# Designing a minibinder for cytosine deaminase

The target is cytosine deaminase, an enzyme that converts cytosine to uracil.

Target sequence: MNDELGLQIAYEEAVKSYEEGGIPIGAALVSADGVVLGRGHNERIQKNNPILHAETAALIDAGRVDAKVYKVATMYSTLASCFMCSGACLLYGINRVVMGENKTVQGGEELLASKGVKVVNMNSEKCYDLLQKFIKERPQEWHQAHPEEFEA

Starting binder, 91 residues: NRFLERLIQYVVKKYKLSPEQEAELRAVSARAMEFYYNKHIKPYKDDPNSPEGQYRYRRWEEFGESDLKLMVYTTVDRLREEQAERDGLNN

Backbone model:
């Protein structure tokens, strides 16, 4: 799997979210053959929906997918997946998760690894920089979306 | 799709794919294109109230270049890995 190209698709979704005024986090669910089953971005702000994260948007866009396809698919996300999205990956048996960065926040990396999911961090500067740009511009929107991360 | 055809020709030349490998790449690509057509175009084609706006946003050329690159290079990587295994290469 070409993880740079997979993450690029997630990054393009993050850019779309930013252009819409939303939180610039993107995701893509990609089959073993490199087919984008679904892609999406955080729409908390755009849709007034706190559980519409990038990964859940990508899963919704993919629609109903056969279990054997999930097992060999990769979820790309520009930011570490939270516990909700990590749980969705576990629920459907997605065994490979690739993130752009986890400097801004950490998520369910340890949970995923404990269940045998392969977790890859690309340490992408562009994913990080885009999210930091949003946080500088709209810190109250970020804080509201991530109250646990700020207060631990 | 003009972009896809150019990309296939490029990777065939660059990686010196055999006629059999090129045929496999084209078969995988055709299945992927059918999947994308069924996902993004077919549901909206016969709905007169919906298709124009959604069709434009999901038009293959606007939406699919990164998607097509990922599929093509994933397939090329697999074909090259399989060839290396057949050649019996060690470390």
């Amino acid at each position: 799997m070409n993880d740079e190209l997979g993450l690029q698709i997630a990054y393009e979704e993050a850019v779309k979210s930013y252009e819409e005024g939303g939180i610039p986090i993107g995701a893509a669910l990609v089959s073993a053959d490199g087919v984008v089953l679904g892609r999406g971005h955080n729409e908390r702000i755009q849709k007034n929906n706190p559980i519409l994260h990038a990964e859940t948007a990508a899963l919704i866009d993919a629609g109903r997918v056969d279990a054997k396809v999930y097992k060999v698919a990769t979820m790309y996300s520009t930011l570490a997946s939270c516990f909700m999205c990590s749980g969705a990956c576990l629920l459907y048996g997605i065994n490979r998760v690739v993130m752009g960065e986890n400097k801004t926040v950490q998520g369910g990396e340890e949970l995923l690894a404990s269940k045998g999911v392969k977790v890859v961090n690309m340490n992408s500067e562009k994913c990080y920089d885009l999210l930091q740009k949003f946080i500088k511009e709209r810190p109250q929107e970020w804080h509201q979306a991530h109250p646990e991360e700020f207060e631990a | 799709n003009r972009f896809l055809e150019r990309l296939i020709q490029y990777v065939v030349k660059k990686y010196k794919l055999s006629p059999e490998q090129e045929a496999e790449l084209r078969a995988v690509s055709a299945r992927a294109m059918e999947f994308y057509y069924n996902k993004h175009i077919k549901p909206y084609k016969d709905d007169p109230n919906s298709p124009e706006g959604q069709y434009r946003y999901r038009r293959w050329e606007e939406f699919g270049e990164s998607d097509l690159k990922l599929m093509v290079y994933t397939t090329v990587d697999r074909l090259r890995e399989e060839q290396a295994e057949r050649d019996g290469l060690n470390n």

The site spans a target helix running through Leu5 to Glu19, a loop and strand from Asp33 to Arg39, and nearby Asp61. The binder meets it with its second and third helices. All structures and binding outcomes here are computed, not measured. Each design is compared with the reference, the best design up to that point.

## F63W/L70Y

Q: Is the F63W/L70Y design predicted to bind more strongly or more weakly than the starting binder?

A: More weakly. Trp63 lies against target Arg39, as Phe63 does. Tyr70 keeps the leucine's contacts with target Leu5, Gly6, Ile9, Val30 and Gly34, reaches Asn2 and hydrogen-bonds to Tyr76. The added contacts do not explain the decline, though either larger ring may fit less comfortably.

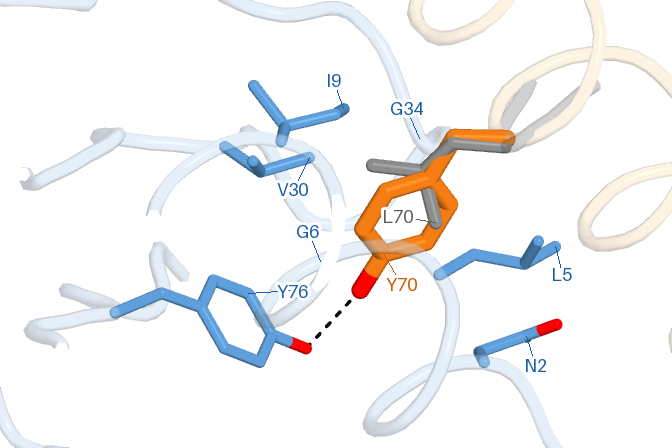
L70Y, with the old side chain gray, the new one orange and target residues including Leu5, Ile9, Val30 and Tyr76 blue. Dashes in these pictures mark polar contacts in a single prediction; the text goes by what most predictions agree on, which may be fewer bonds.

## F35Y/D67P

Q: If we make F35Y/D67P, do we lose predicted affinity?

A: No, it stays about level, and the starting binder remains the reference. Tyr35 touches target Val35 but loses Leu37. Pro67 gives up the aspartate's salt bridge to target Arg39 and rests on Ile9 and Val36. Binder Arg56 and Arg59 form bridges to target Asp61 and Glu13, respectively, which may offset the losses.

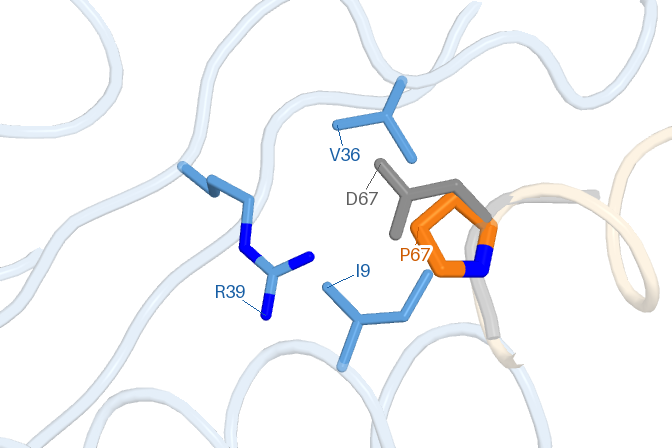
D67P beside target Ile9, Val36 and Arg39.

## R56K/D67S

Q: How does R56K/D67S affect this binder compared with the reference?

A: It is predicted to outperform it by far, and becomes the reference. Neither arginine nor lysine at binder position 56 holds a lasting contact. Ser67 drops the bridge to target Arg39 and only grazes the surface. Meanwhile binder Arg59 pairs with target Glu13, despite nearing the positive Arg39, and binder Glu62 pairs with target Lys16. These new pairs may explain the gain, but neither change can be credited alone.

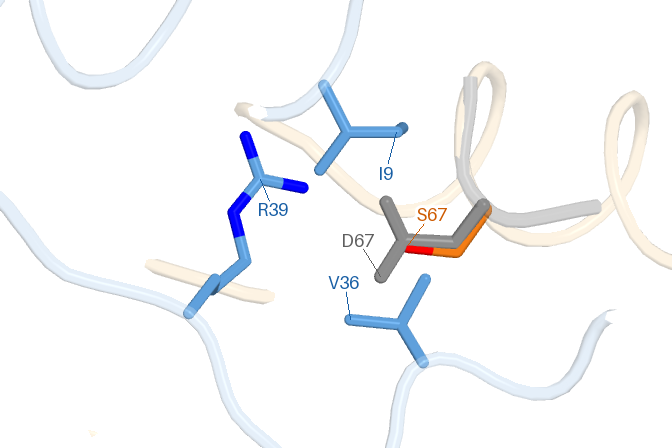
D67S beside target Ile9, Val36 and Arg39.

## K56R/R59M

Q: Should K56R/R59M be considered a gain-of-binding design?

A: No, it loses a great deal of predicted binding. Arg56 gains a bridge to target Asp61, but the uncharged Met59 leans on target Lys16 in place of pairing with Glu13. Binder Glu62 also loses its bridge to Lys16. The new pair apparently cannot make up for those removed.

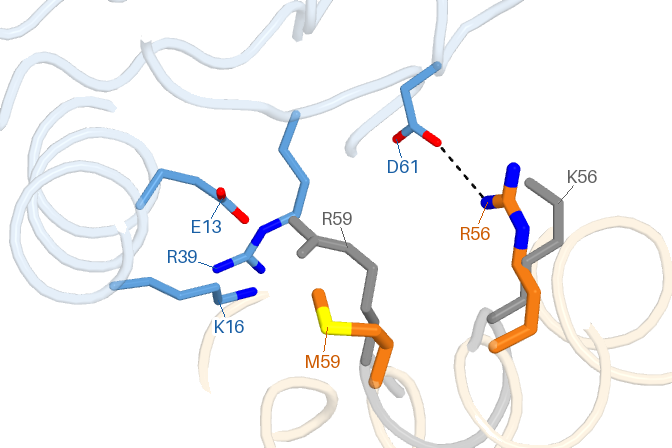
K56R/R59M near target Glu13, Lys16, Arg39 and Asp61.

## K56R/F63P

Q: Might you tell me whether K56R/F63P makes this a weaker binder?

A: Yes, it is modelled as weaker. Position 56 stays free of the target. Pro63 loses the phenylalanine's packing on target Glu12 and Arg39, and the bridges from binder Arg59 and Glu62 disappear, although binder Lys69 reaches target Leu5. Proline may distort the third helix, but the return of Arg56 could also contribute.

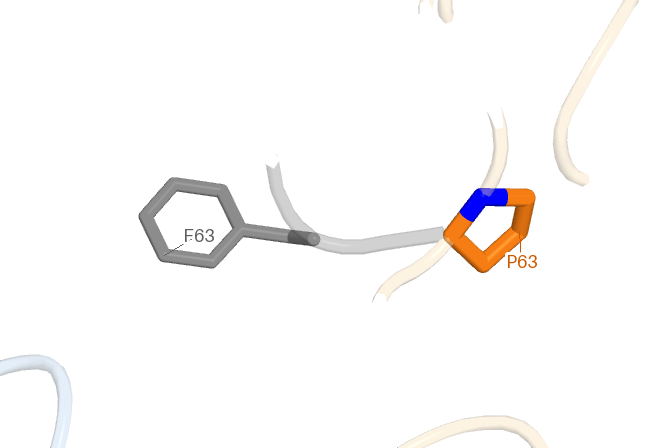
F63P, with the old binder laid onto the new pose and no target residue close enough to draw.

## F35W/L70H

Q: Compared with the reference, does F35W/L70H have improved binding?

A: No, predicted binding declines sharply. Trp35 still covers target Val35 and Leu37. His70 stays in the leucine's patch and hydrogen-bonds to the backbone of target Asn2, Gly6 and Gly34. However, binder Met71 loses its backbone hydrogen bond to Gly34, and binder Thr74 leaves target Met1 and Asp33. A polar ring in this greasy patch may unseat the neighbouring turn, though the tryptophan's share is unknown.

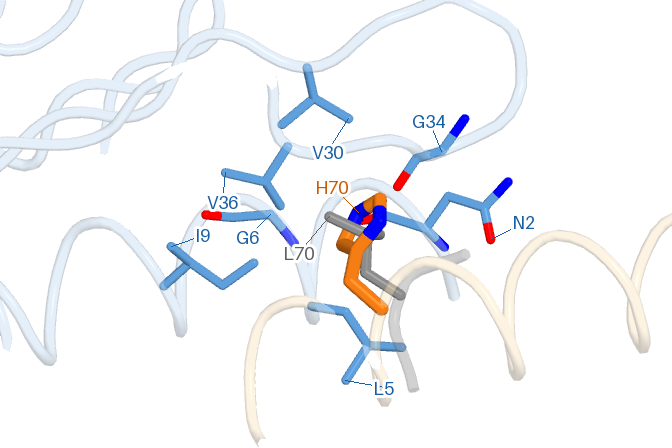
L70H among target residues including Asn2, Leu5, Gly6, Val30 and Gly34.

## E62R/S67E

Q: Is E62R/S67E expected to be a stronger or weaker binder than the reference?

A: Stronger, and it becomes the reference. Arg62 trades the glutamate's bridge to target Lys16 for one to Glu19, while staying near the like-charged Lys16. Glu67 packs on target Val36 and pairs with Arg39, which serine only brushes. Binder Arg59 switches from target Glu13 to Asp61 and lies along Arg39. This rearranged set of charge pairs plausibly suits the site's mix of acids and bases.

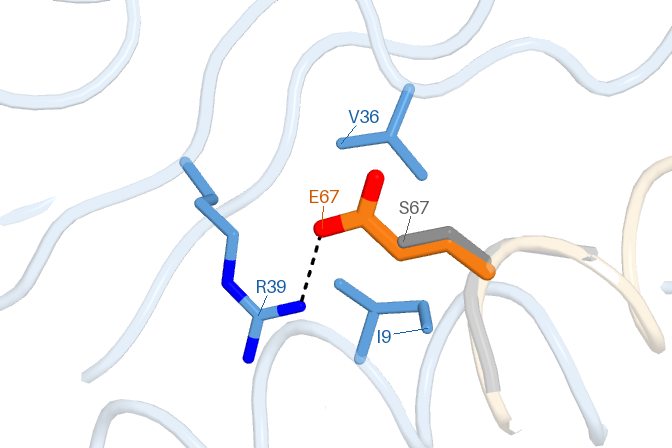
S67E beside target Ile9, Val36 and Arg39.

## R2E/R59Q

Q: If we make R2E/R59Q, do we lose affinity?

A: Yes, predicted affinity falls. Position 2, in the binder's first helix, has no stable target contact with either residue. Gln59 hydrogen-bonds to target Lys16 but abandons the bridge to Asp61 and the packing on Arg39. As with methionine, losing the positive charge here is a likely cost, though the distant charge reversal may matter too.

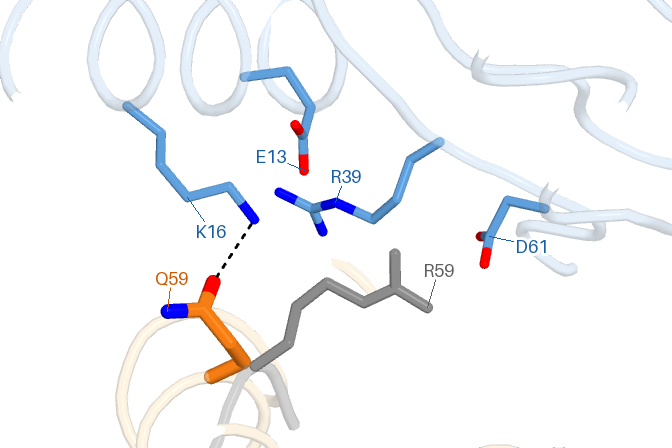
R59Q near target Glu13, Lys16, Arg39 and Asp61.

## R62D/D77A

Q: How does R62D/D77A compare with the reference?

A: It is expected to underperform it by a wide margin. Asp62 loses the bridge to target Glu19 and finds no other partner, and binder Arg59 stops packing on target Arg39. Ala77 removes only a glancing contact with target Asn2. Position 62 seems the likelier cause: aspartate is perhaps too short to pair with Lys16 as glutamate can.

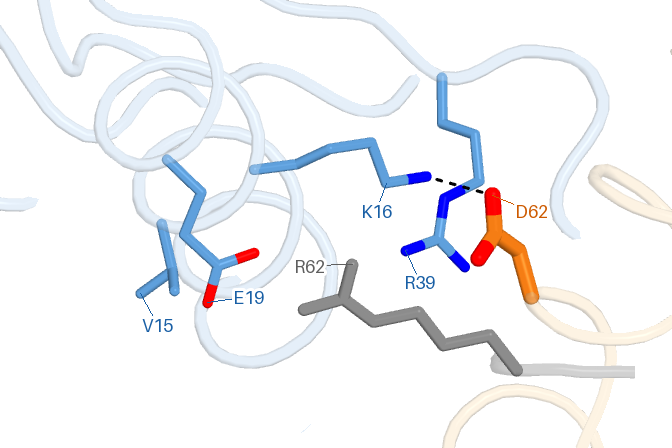
R62D near target Val15, Lys16, Glu19 and Arg39.

## F63Y/E67D

Q: Should F63Y/E67D count as a gain-of-binding design?

A: No, predicted binding is roughly neutral, so the reference stands. Tyr63 sits against target Glu12 and Arg39 just as phenylalanine does. Asp67 keeps the packing on target Val36 and the bridge to Arg39. An added hydroxyl and a shorter acid appear tolerable, with the ring and the charge preserved.

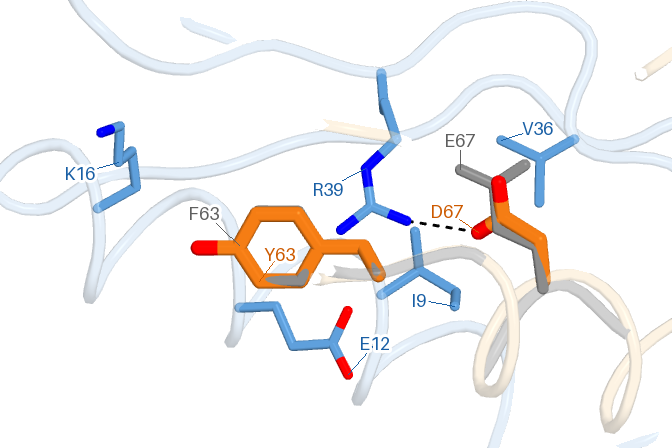
F63Y/E67D with target Ile9, Glu12, Lys16, Val36 and Arg39.

## Y36N/E67W

Q: Could you tell me whether Y36N/E67W weakens this binder?

A: Yes, it is computed to be much weaker. Asn36 loses the tyrosine's packing on target Val35 and its hydrogen bond to the Val36 backbone. Trp67 merely skims the surface, with no bridge to target Arg39. Binder Lys39 shifts toward target Ala62, losing its Leu37 hydrogen bond and Asp61 bridge, and binder Arg62 parts from target Glu19. Both contacting helices seem to lose their grip.

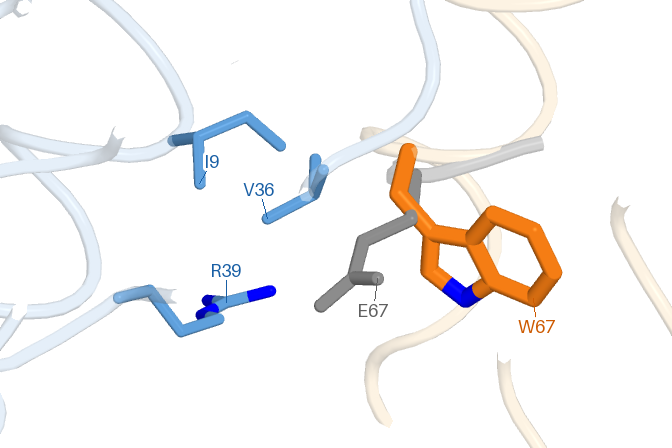
E67W beside target Ile9, Val36 and Arg39.

## K39E/E67F

Q: Against the reference, does K39E/E67F improve binding?

A: No, predicted binding is far poorer. The variant cannot be placed on the target with confidence, so its contacts are unknown. In the reference, binder Lys39 hydrogen-bonds to the backbone of target Leu37 and Asp61 and pairs with the Asp61 side chain. Glutamate cannot donate those bonds and would probably repel that acid, while Phe67 has no charge to offer target Arg39.

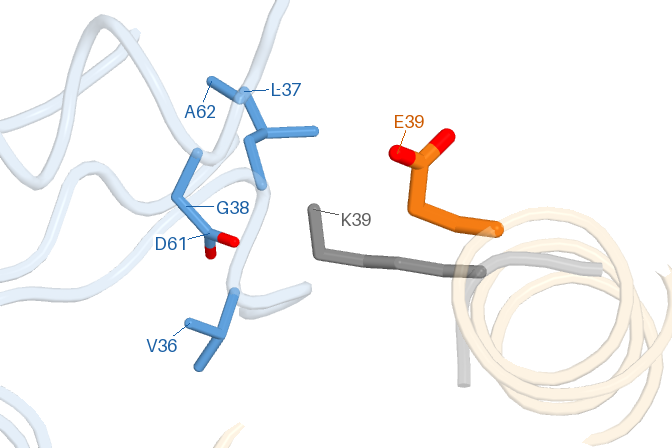
K39E, with the variant laid onto the earlier design's pose, near target Leu37, Gly38, Asp61 and Ala62.

## F35S/Y73F

Q: Is F35S/Y73F a stronger or weaker binder than the reference?

A: Much weaker, by prediction. Phe73 retains the tyrosine's contact with target Leu5, but the small, polar Ser35 leaves target Val35 and Leu37. Binder Tyr36 loses its hold on target Val35 and Val36, and binder Lys39 its bridge to Asp61. Binder Ala32 and Met71 meet Val35 instead. This suggests that the ring at position 35 helps seat the second helix.

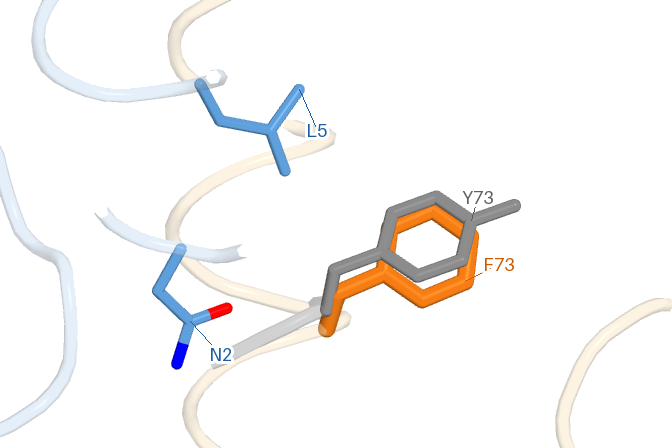
Y73F beside target Asn2 and Leu5.

## F63Y/E67K

Q: If we make F63Y/E67K, do we lose affinity?

A: Yes, modelled affinity falls steeply. Tyr63 again preserves the ring's contacts. Lys67 still touches target Val36 but cannot pair with Arg39, and binder Arg59 loses its packing on Arg39 and its bridge to target Asp61. Because F63Y/E67D matches the reference and differs only at position 67, the loss points to lysine, probably through repulsion from target Arg39.

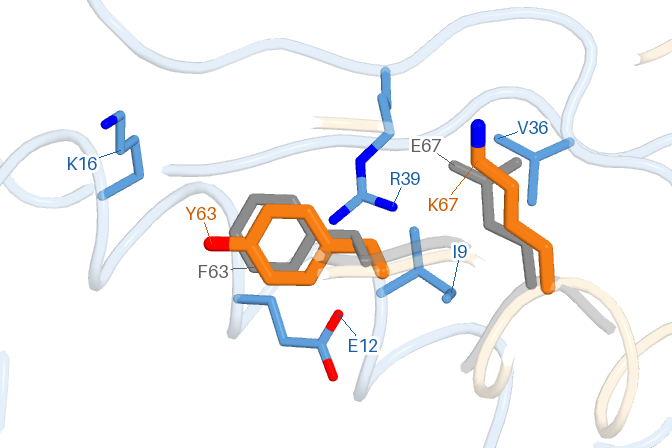
F63Y/E67K with target Ile9, Glu12, Lys16, Val36 and Arg39.

## Y36F/R62G

Q: What does Y36F/R62G do to this binder relative to the reference?

A: It is predicted to fall well short. Without a hydroxyl, Phe36 cannot hydrogen-bond to the target's Val36 backbone, and it also leaves Val35. Gly62 gives up the bridge to target Glu19 and may loosen the helix. Binder Phe63 loses target Glu12, while binder Lys56 gains a bridge to target Asp61. Either change could drive the decline.

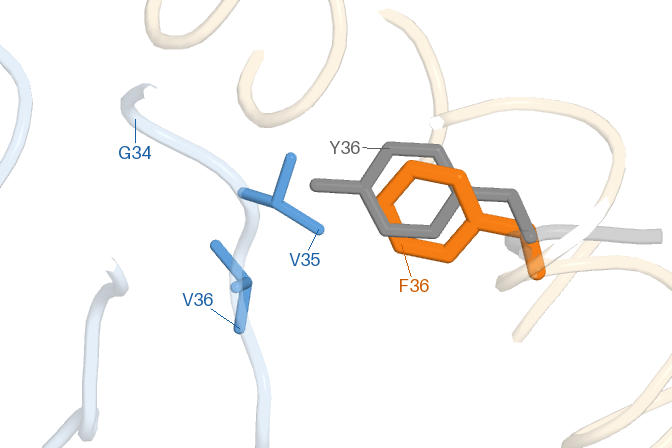
Y36F beside target Gly34, Val35 and Val36.

## F35N/R62I

Q: Should F35N/R62I be considered a gain-of-binding design?

A: No, it loses much of its predicted binding. Asn35 leaves target Val35 and Leu37, and Ile62 has no replacement for the bridge to target Glu19. As with Ser35, binder Tyr36 loses its contacts and binder Lys39 its bridge to target Asp61. The repeat supports a seating role for Phe35, although isoleucine may add to the cost.

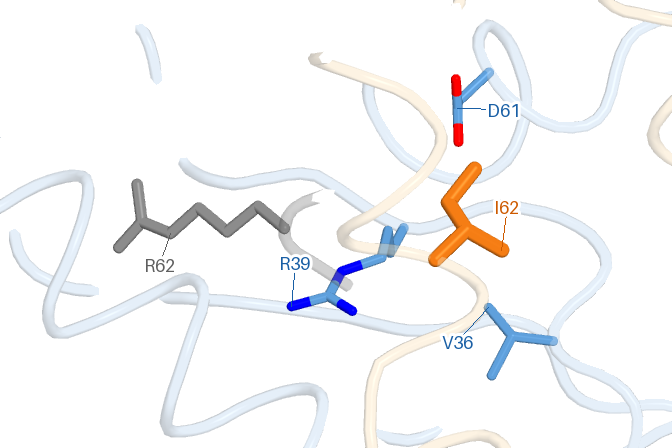
R62I, with the old binder laid onto the new pose, and target Val36, Arg39 and Asp61.

## The final design

The best design comes from R56K/D67S followed by E62R/S67E, a net change of R56K/E62R/D67E. It is predicted to bind far better than the starting binder, with a confidently modelled interface.

Final sequence: NRFLERLIQYVVKKYKLSPEQEAELRAVSARAMEFYYNKHIKPYKDDPNSPEGQYKYRRWERFGESELKLMVYTTVDRLREEQAERDGLNN

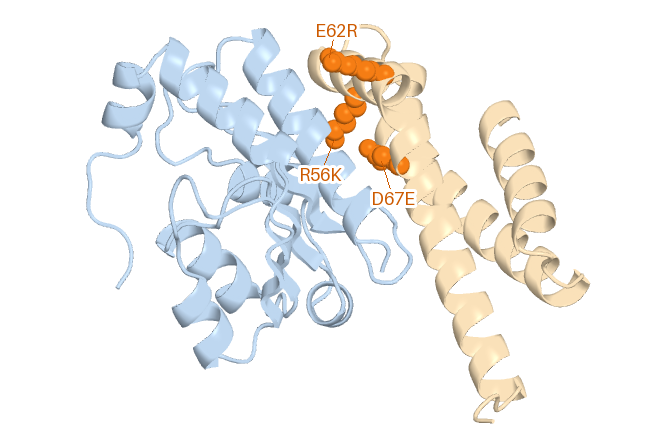
The whole final complex, with the target pale blue, the binder pale orange and side chains that differ from the start as orange spheres.

## What this target wants from a binder

Every design changes a pair of residues, so single-position preferences are mostly inferences.

On the binder's second helix, the predictions favor Phe35 against target Val35 and Leu37, Tyr36 with its hydroxyl on the target's Val36 backbone, and a positive Lys39 facing target Asp61.

On the third helix, they favor arginines at 59 and 62, reaching target Asp61 and Glu19, and phenylalanine or tyrosine at 63 against target Glu12 and Arg39. Glutamate or aspartate at 67 complements target Arg39, although the serine and proline designs show that this bridge is not essential in every setting. Nonpolar Leu70 suits the patch around target Leu5 and Val30, next to binder Met71's backbone bond to target Gly34. Lys56 accompanies the improvements without a steady contact of its own.

The predictions disfavor lysine at binder position 67 most clearly. They also argue against small polar residues at 35, losing the hydroxyl at 36, an acid at 39, uncharged residues at 59, short or uncharged ones at 62, proline at 63, and bulky rings at 67 or 70.